# Computational notebook: a minibinder for a YlbF family regulator

The target is a YlbF family regulator from Bacteria.

Target sequence: MPGRAGLAPRCSADGASEETVTDGTIKEGEALKAAREFAEALAETEEYQAFERAQVALQRDGAAQEAIRAFQERQQALGWELRFGIASDEDRAALQQLERAMLAVPSVQAYLEAQERLSRLCGELATLISETIGLSFVAGCGPGCACG

Starting minibinder sequence: VSREEAEETASELLEAAGSPEERELIRSAVERFFDAMEETRDASPRERRRALRDARIFVTFDFFAFSSSPDPSDRFRLFFLLDEFFDLAEAFAD

Predicted complex (target, then binder):
């Protein structure tokens, strides 16, 4: 299994001889093939694989599932009161306790950490694509991105 | 595992979306997955599995690249339900 990208070393000094010339035009089929190769490469990154493992672990953790449900049900039940700032101190404290309980579960922590790393990688990839083709795709670039 | 369960999960995702932008991302994701299933109905089992996995990877990339939800628990819940939808639909396709 190769430990690095399969790109050939740079050959910068050769006389540049091409047996078959195709005018340099890329067919639509080649763009779709490149997109599939991109997806497969993304799936092989540690960030993507760690996210998948964290998803499975979270789905199998009954305590995590119960904590998530409890928090989200209370948050939804208080929706208008929270949005308009009229929730009581007791309701806000209860919601904070549910949030702390959810975030204290190790599988929830691992999932959110893996999600953050994958989100950062995806943002970097979207920025790279945008810069390469001269179009802007990124709307929510984070502080650490090269956007700006 | 049934098609009706997958369609119900997709409907729940659309109603849970917190913004018109998130709702459109979810709708596009669900449509992309079902389109991939239809386009590969005559493909080998290996090719169909690969196409569905590629679709899932693209949806994941699009969601994280363009999601702007400020509430992590909403992104967390919505993406978790979306991922459950893909697991159910892939099991149905097998």
């Amino acid at each position: 299994m190769p430990g690095r990208a399969g790109l050939a070393p740079r050959c910068s000094a050769d006389g540049a001889s091409e047996e078959t010339v195709t005018d340099g035009t890329i067919k639509e089929g080649e763009a779709l093939k490149a997109a599939r190769e991109f997806a497969e490469a993304l799936a092989e990154t540690e960030e993507y694989q760690a996210f998948e493992r964290a998803q499975v672990a979270l789905q199998r953790d009954g305590a995590a599932q119960e904590a998530i449900r409890a928090f989200q049900e209370r948050q939804q039940a208080l929706g208008w009161e929270l949005r308009f700032g009229i929730a009581s101190d007791e309701d806000r404290a209860a919601l904070q306790q549910l949030e702390r309980a959810m975030l204290a579960v190790p599988s929830v922590q691992a999932y959110l950490e893996a999600q953050e790393r994958l989100s950062r990688l995806c943002g970097e990839l979207a920025t790279l694509i945008s810069e390469t083709i001269g179009l802007s795709f990124v709307a929510g670039c984070g502080p650490g991105c090269a956007c700006g | 595992v049934s098609r009706e369960e997958a369609e119900e999960t997709a409907s729940e995702l659309l109603e849970a979306a917190g913004s018109p932008e998130e709702r459109e991302l979810i709708r596009s994701a669900v449509e992309r997955f079902f389109d991939a299933m239809e386009e590969t109905r005559d493909a080998s089992p290996r090719e169909r599995r690969r196409a569905l996995r590629d679709a899932r990877i693209f949806v994941t990339f699009d969601f994280f690249a363009f999601s702007s939800s400020p509430d992590p628990s909403d992104r967390f819940r919505l993406f978790f339900l979306l991922d459950e939808f893909f697991d159910l639909a892939e099991a149905f396709a097998d």

Every structure and every binding outcome below is computed, not measured.

## Round 1: F61W and S73H

The substitutions F61W and S73H, tried together on the starting design, are expected to reduce affinity greatly, so the starting design remains the current lead. Binder Phe61, on helix 3, packs against target Phe38, Leu42, Cys122, Leu125 and Ala126. Binder Ser73, on helix 4, has no steady contact. The model finds no reliable placement for the pair. Tryptophan may be too large for the space Phe61 fills, though the two changes are not separated.

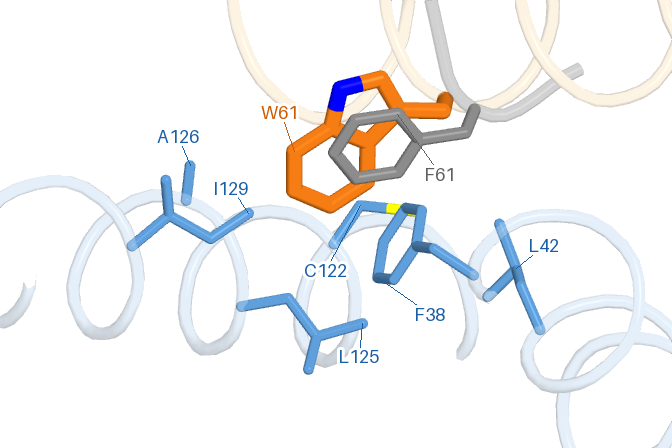
F61W near target Phe38, Leu42, Cys122, Leu125, Ala126 and Ile129, with the old side chain in gray, the new one in orange and the target in blue. In every panel, a dashed line is a polar contact in that particular model; the description keeps to bonds found in a majority of the models.

## Round 2: F58S and R75K

With F58S on helix 3 and R75K on helix 4, affinity is again expected to fall sharply, and the current lead stands. Binder Phe58 packs on target Ala35 and Ala39, while binder Arg75 only grazes target Gln115. No dependable pose emerges for the variant. A likely reason is that serine, small and polar, cannot replace the nonpolar surface of Phe58; the share due to R75K is unknown.

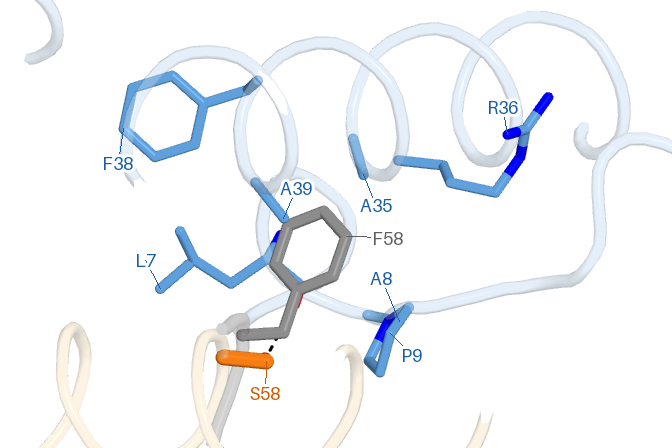
F58S, with target Leu7, Ala8, Pro9, Ala35, Arg36, Phe38 and Ala39 drawn.

## Round 3: I57V and F61I

I57V and F61I, both on helix 3, are together expected to reduce affinity by a wide margin. The current lead is kept. Before the change, binder Ile57 packs on target Ala39, Ala43 and Tyr48, and binder Phe61 on the group around target Phe38 and Leu125. Each new side chain is nonpolar but smaller, so lost packing is a plausible cause. The variant's own pose is too uncertain to confirm it.

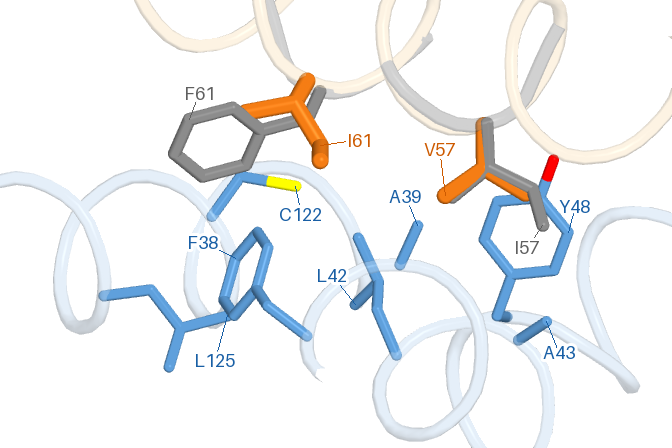
F61I and I57V, the variant laid onto the earlier design's pose, with target Phe38, Ala39, Leu42, Ala43, Tyr48, Cys122 and Leu125.

## Round 4: P72R and F80Y

P72R and F80Y, both on helix 4, are together expected to enhance affinity, and this variant becomes the current lead. Binder Pro72 had no steady contact; Arg72 packs on target Leu112 and forms a salt bridge with target Glu116. Binder Phe80 had only light contacts, whereas Tyr80 packs on target Leu58 and hydrogen-bonds to target Gln65. Elsewhere, binder Ser73 gains a hydrogen bond to target Glu99. The added charge pairing and polar contact probably help, but the round cannot rank them.

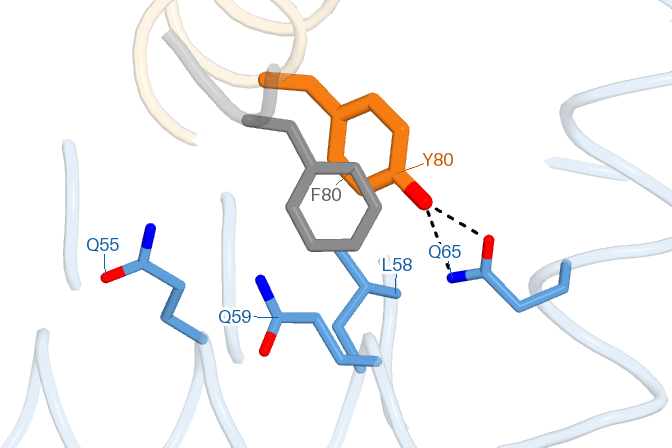
F80Y beside target Gln55, Leu58, Gln59 and Gln65.

## Round 5: E21N and I57M

Pairing E21N on helix 2 with I57M on helix 3 is expected to reduce affinity, and the current lead does not change. Binder Glu21 merely brushes target Gly140, and Asn21 loses even that. Met57 keeps all the partners of Ile57: target Ala39, Leu42, Ala43 and Tyr48. Binder Thr60 nearby loses its packing on target Tyr48. That loss may contribute, but the contacts do not settle which substitution is responsible.

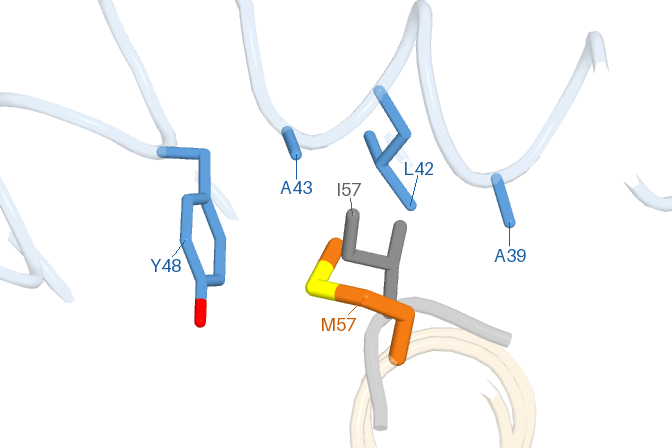
I57M, shown with target Ala39, Leu42, Ala43 and Tyr48.

## Round 6: S28F, F61I, R77Q and D83Y

This round combines S28F on helix 2, F61I on helix 3, and R77Q and D83Y on helix 4. The set is expected to reduce affinity greatly, leaving the current lead in place. Binder Phe61 had broad nonpolar packing, and binder Asp83 a hydrogen bond to target Gln55; Ser28 had no steady contact and Arg77 only slight ones. With no trustworthy pose, the damage cannot be assigned. Isoleucine's smaller size at 61 is one possible contributor.

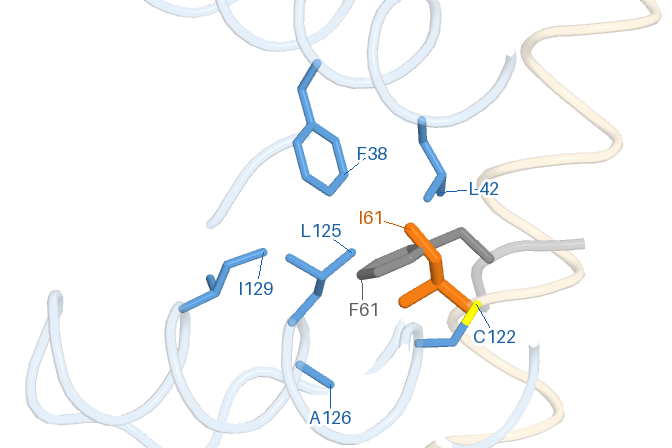
F61I, with target Phe38, Leu42, Cys122, Leu125, Ala126 and Ile129 drawn.

## Round 7: E24L and R53K

E24L on helix 2 and R53K on helix 3 are expected to reduce affinity, so the current lead carries on. Binder position 24 has no steady target contact before or after. At position 53, Arg53 forms a salt bridge with target Glu52, and Lys53 makes no steady contact despite keeping the positive charge. Loss of that charge pairing is the clearest candidate for the decline, though E24L came along with it.

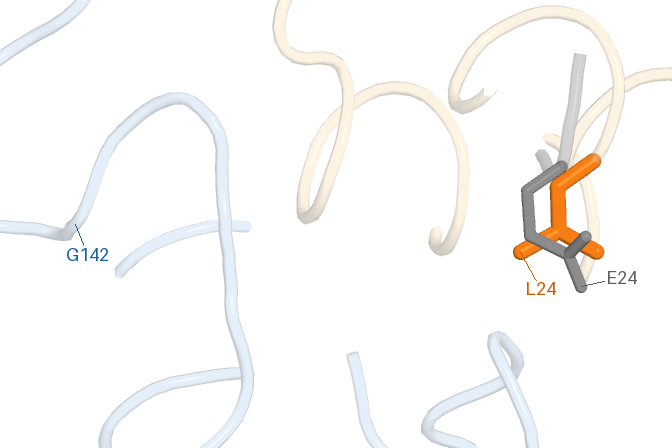
E24L, with target Gly142 drawn.

## Round 8: F64W and F76Y

F64W on helix 3 and F76Y on helix 4 are together expected to reduce affinity severely; the current lead is retained. Binder Phe64 packs on target Phe51, Gln115, Leu118, Ser119 and Cys122, and its backbone hydrogen-bonds to target Ser119. Binder Phe76 packs on target Leu58, Ile68, Met102, Tyr111 and Leu112. The variant yields no pose worth reading. Extra bulk at 64 or an added hydroxyl at 76 could disturb these nonpolar contacts.

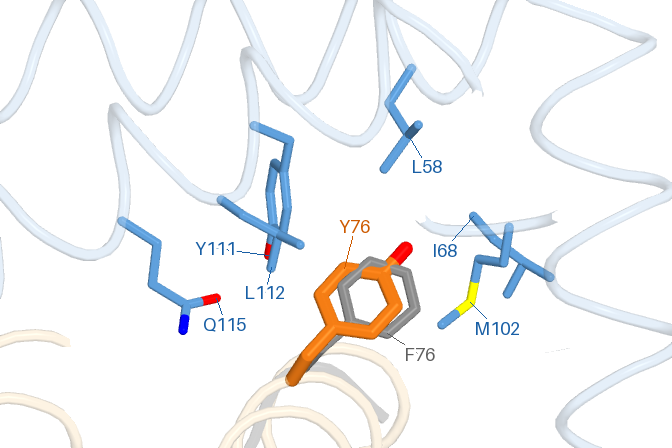
F76Y near target Leu58, Ile68, Met102, Tyr111, Leu112 and Gln115.

## Round 9: F58I and R75W

For F58I on helix 3 with R75W on helix 4, affinity is expected to drop a long way, and the current lead holds. Binder Phe58 packs on target Ala35, Phe38 and Ala39; Ile58 keeps only Ala39. Trp75 does gain packing on target Gln115, where Arg75 had only light contact. The smaller side chain at 58 probably gives up more than Trp75 returns, although the two were not tested apart.

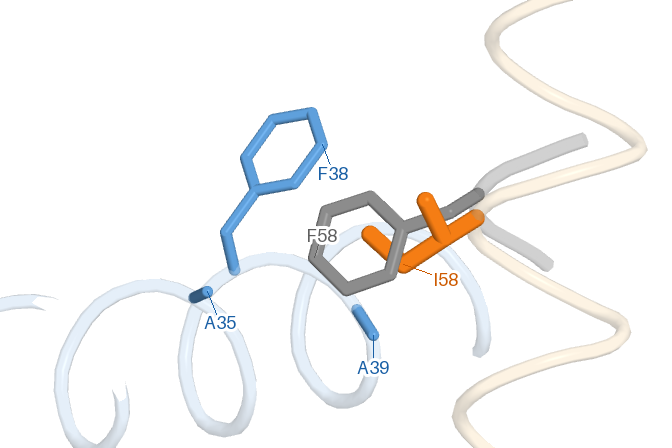
F58I beside target Ala35, Phe38 and Ala39.

## Round 10: R56K, I57V, F64K and A65H

R56K, I57V, F64K and A65H all fall on helix 3. Together they are expected to reduce affinity greatly, and the current lead remains. Lys56 gains a salt bridge with target Glu52, but Val57 loses target Ala43, Lys64 keeps only target Cys122 of Phe64's partners, and His65 loses Ala65's packing on Cys122. The whole pose shifts. Placing a charged lysine where Phe64 met mostly nonpolar residues is a likely part of the problem.

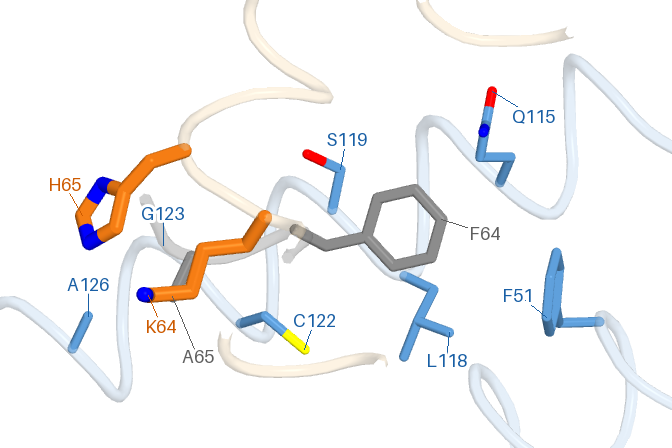
F64K and A65H, with target Phe51, Gln115, Leu118, Ser119, Cys122, Gly123 and Ala126.

## Round 11: E12Q, E15R, E21N and T60Q

E12Q and E15R on helix 1, E21N on helix 2 and T60Q on helix 3 are jointly expected to enhance affinity. The variant becomes the current lead. The first three positions have slight target contact at most. Gln60 keeps Thr60's packing on target Tyr48 and adds a hydrogen bond to it, which may help. Binder Phe79 also changes partners, leaving target Phe51 for Tyr111 and Gln115. No single substitution can claim the gain.

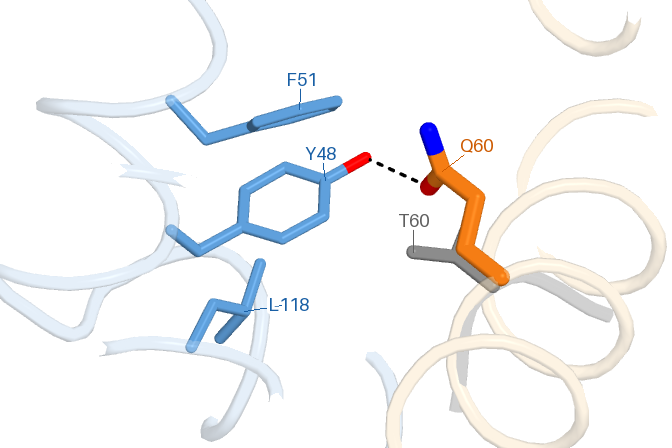
T60Q near target Tyr48, Phe51 and Leu118.

## Round 12: E24Q and R72L

E24Q on helix 2 and R72L on helix 4 are expected to reduce affinity, and the current lead is unchanged. Binder Glu24 had only a light touch on target Ala139, which Gln24 lacks. Leu72 still packs on target Leu112 but, being uncharged, cannot keep Arg72's salt bridge with target Glu116. That missing charge pair is a reasonable explanation. Binder Phe79 also stops packing on target Tyr111.

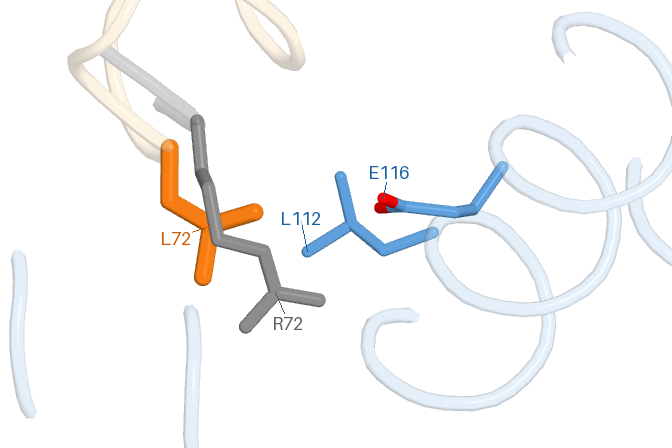
R72L, with target Leu112 and Glu116 drawn.

## Round 13: R53Y and F76W

R53Y on helix 3 and F76W on helix 4 are together expected to reduce affinity drastically, so the current lead persists. In this lead, binder Arg53 only skims target Ala43, while binder Phe76 packs on target Leu58, Ile68, Met102, Val108, Tyr111 and Leu112. No firm pose is predicted for the variant. Tryptophan may be too bulky for the space held by Phe76, but R53Y cannot be excluded as a cause.

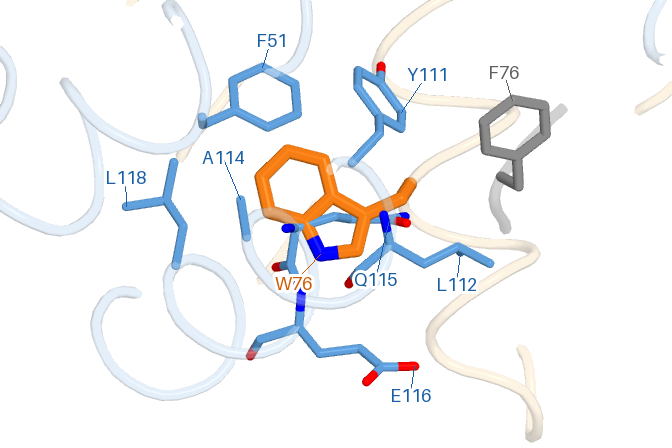
F76W, the variant laid onto the earlier design's pose, with target Phe51, Tyr111, Leu112, Ala114, Gln115, Glu116 and Leu118.

## Round 14: S73R and D74E

S73R and D74E, neighbors on helix 4, are expected to reduce affinity; the current lead stays. Binder Ser73 packs on and hydrogen-bonds to target Glu99. Arg73 keeps the packing and forms a salt bridge there instead. Position 74 has no steady contact either way. Binder Phe79 loses packing on target Tyr111, but the contacts do not clearly explain why an apparently favorable charge pair comes with a weaker prediction.

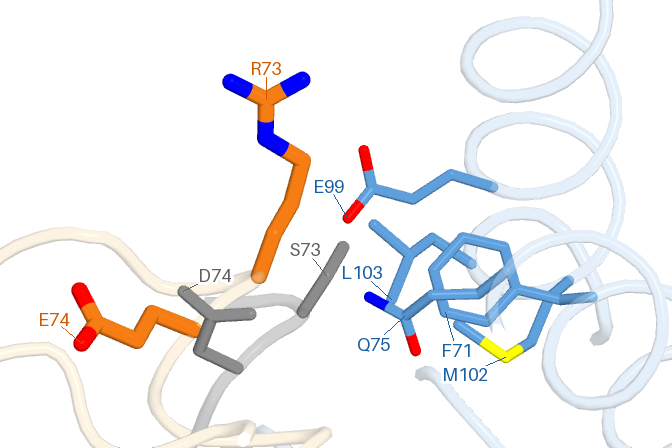
S73R and D74E near target Phe71, Gln75, Glu99, Met102 and Leu103.

## Round 15: A43L and D54R

A43L, in a binder loop, and D54R, on helix 3, are together expected to enhance affinity, and they enter the current lead. Binder position 43 has no steady target contact in either form. Asp54 sat near target Glu40, a like charge. Arg54 forms a salt bridge with Glu40 and packs on target Arg36 and Ala39, although it now lies near the like charge of Arg36. Replacing repulsion with attraction at Glu40 is the probable benefit.

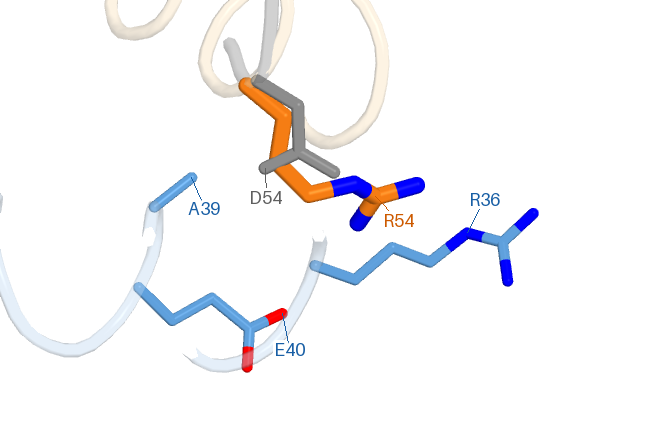
D54R beside target Arg36, Ala39 and Glu40.

## Round 16: F58L, F64L, R72P and R77L

F58L and F64L on helix 3, with R72P and R77L on helix 4, are expected to leave affinity about the same. The current lead is kept. Leu58 retains target Phe38 and Ala39 but loses Ala35. Leu64 retains Leu118, Ser119, Cys122 and the backbone hydrogen bond, losing Phe51 and Gln115. Pro72 gives up the salt bridge with target Glu116, and Leu77 trades packing on target Phe71 and Gln75 for Gln72. Leucine's nonpolar character may preserve enough packing, but offsetting effects are possible.

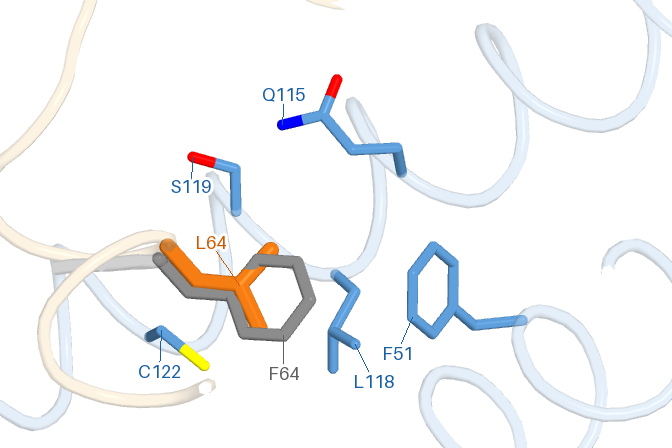
F64L, with target Phe51, Gln115, Leu118, Ser119 and Cys122.

## Round 17: F64V, A65K, F66P and E84R

F64V, A65K and F66P on helix 3, with E84R on helix 4, are expected to reduce affinity greatly, and the current lead stands. The pose shifts, and Val64, Lys65 and Pro66 lose the steady contacts made by Phe64, Ala65 and Phe66, including packing on target Cys122 and Ala126. Position 84 has none before or after. Proline's tendency to disrupt helices may contribute, but the combined set hides each share.

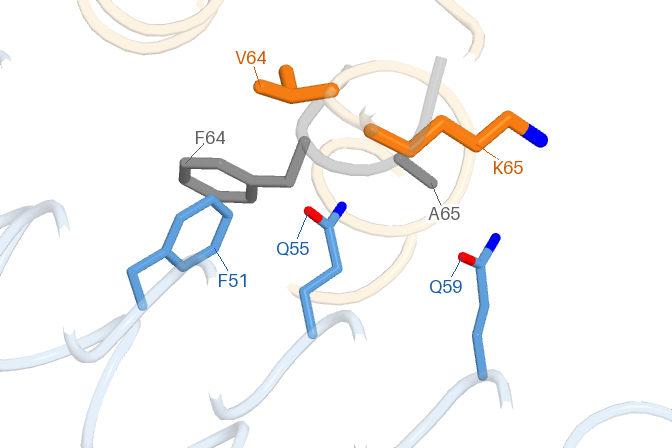
F64V and A65K, the old binder laid onto the new pose, with target Phe51, Gln55 and Gln59.

## The overall best design

The lead from Round 15 is the overall best. It carries E12Q, E15R, E21N, A43L, D54R, T60Q, P72R and F80Y, and is expected to enhance affinity greatly relative to the starting design.

Final minibinder sequence: VSREEAEETASQLLRAAGSPNERELIRSAVERFFDAMEETRDLSPRERRRALRRARIFVQFDFFAFSSSPDRSDRFRLFYLLDEFFDLAEAFAD

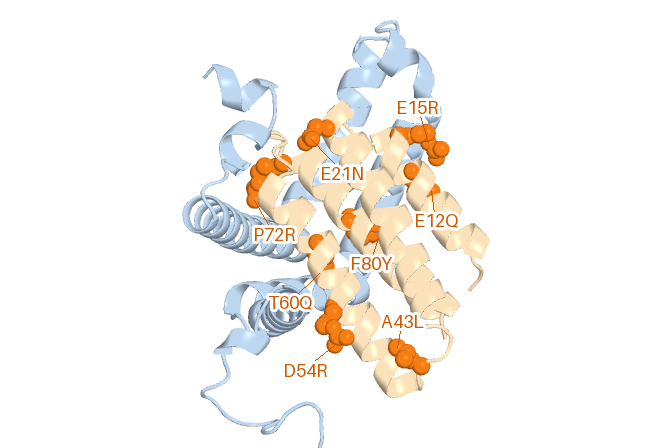
The whole final complex, with the target in pale blue, the binder in pale orange and the side chains that differ from the start as orange spheres.

## What this target wants from a binder

The predictions favor a nonpolar core on binder helices 3 and 4. Phe61 and Phe76 are the safest choices at their positions: every replacement tried there came with a large predicted loss, though always alongside other changes. Phe58 and Phe64 also suit the target. Leucine at both was tolerated in one combined variant, while serine or isoleucine at 58, and tryptophan, lysine or valine at 64, accompanied large losses. Ile57 is preferred over the valine and methionine tried.

Around that core, the predictions favor charge and polarity matched to the target. Arg54 suits target Glu40, and Arg53 can pair with target Glu52. Arg72 can pair with target Glu116, but the neutral result with Pro72 in a combined variant makes its value less certain. Gln60 and Tyr80 offer useful polar contacts with target Tyr48 and Gln65 while still packing. Ser73 is favored over the arginine and histidine tried, so adding a salt bridge is not a guaranteed gain.

What to avoid, on these predictions, is a polar or shrunken side chain in the core, an oversized one at 61, 64 or 76, and an acidic one facing target Glu40. Most substitutions came in groups, so these remain preferences to test singly.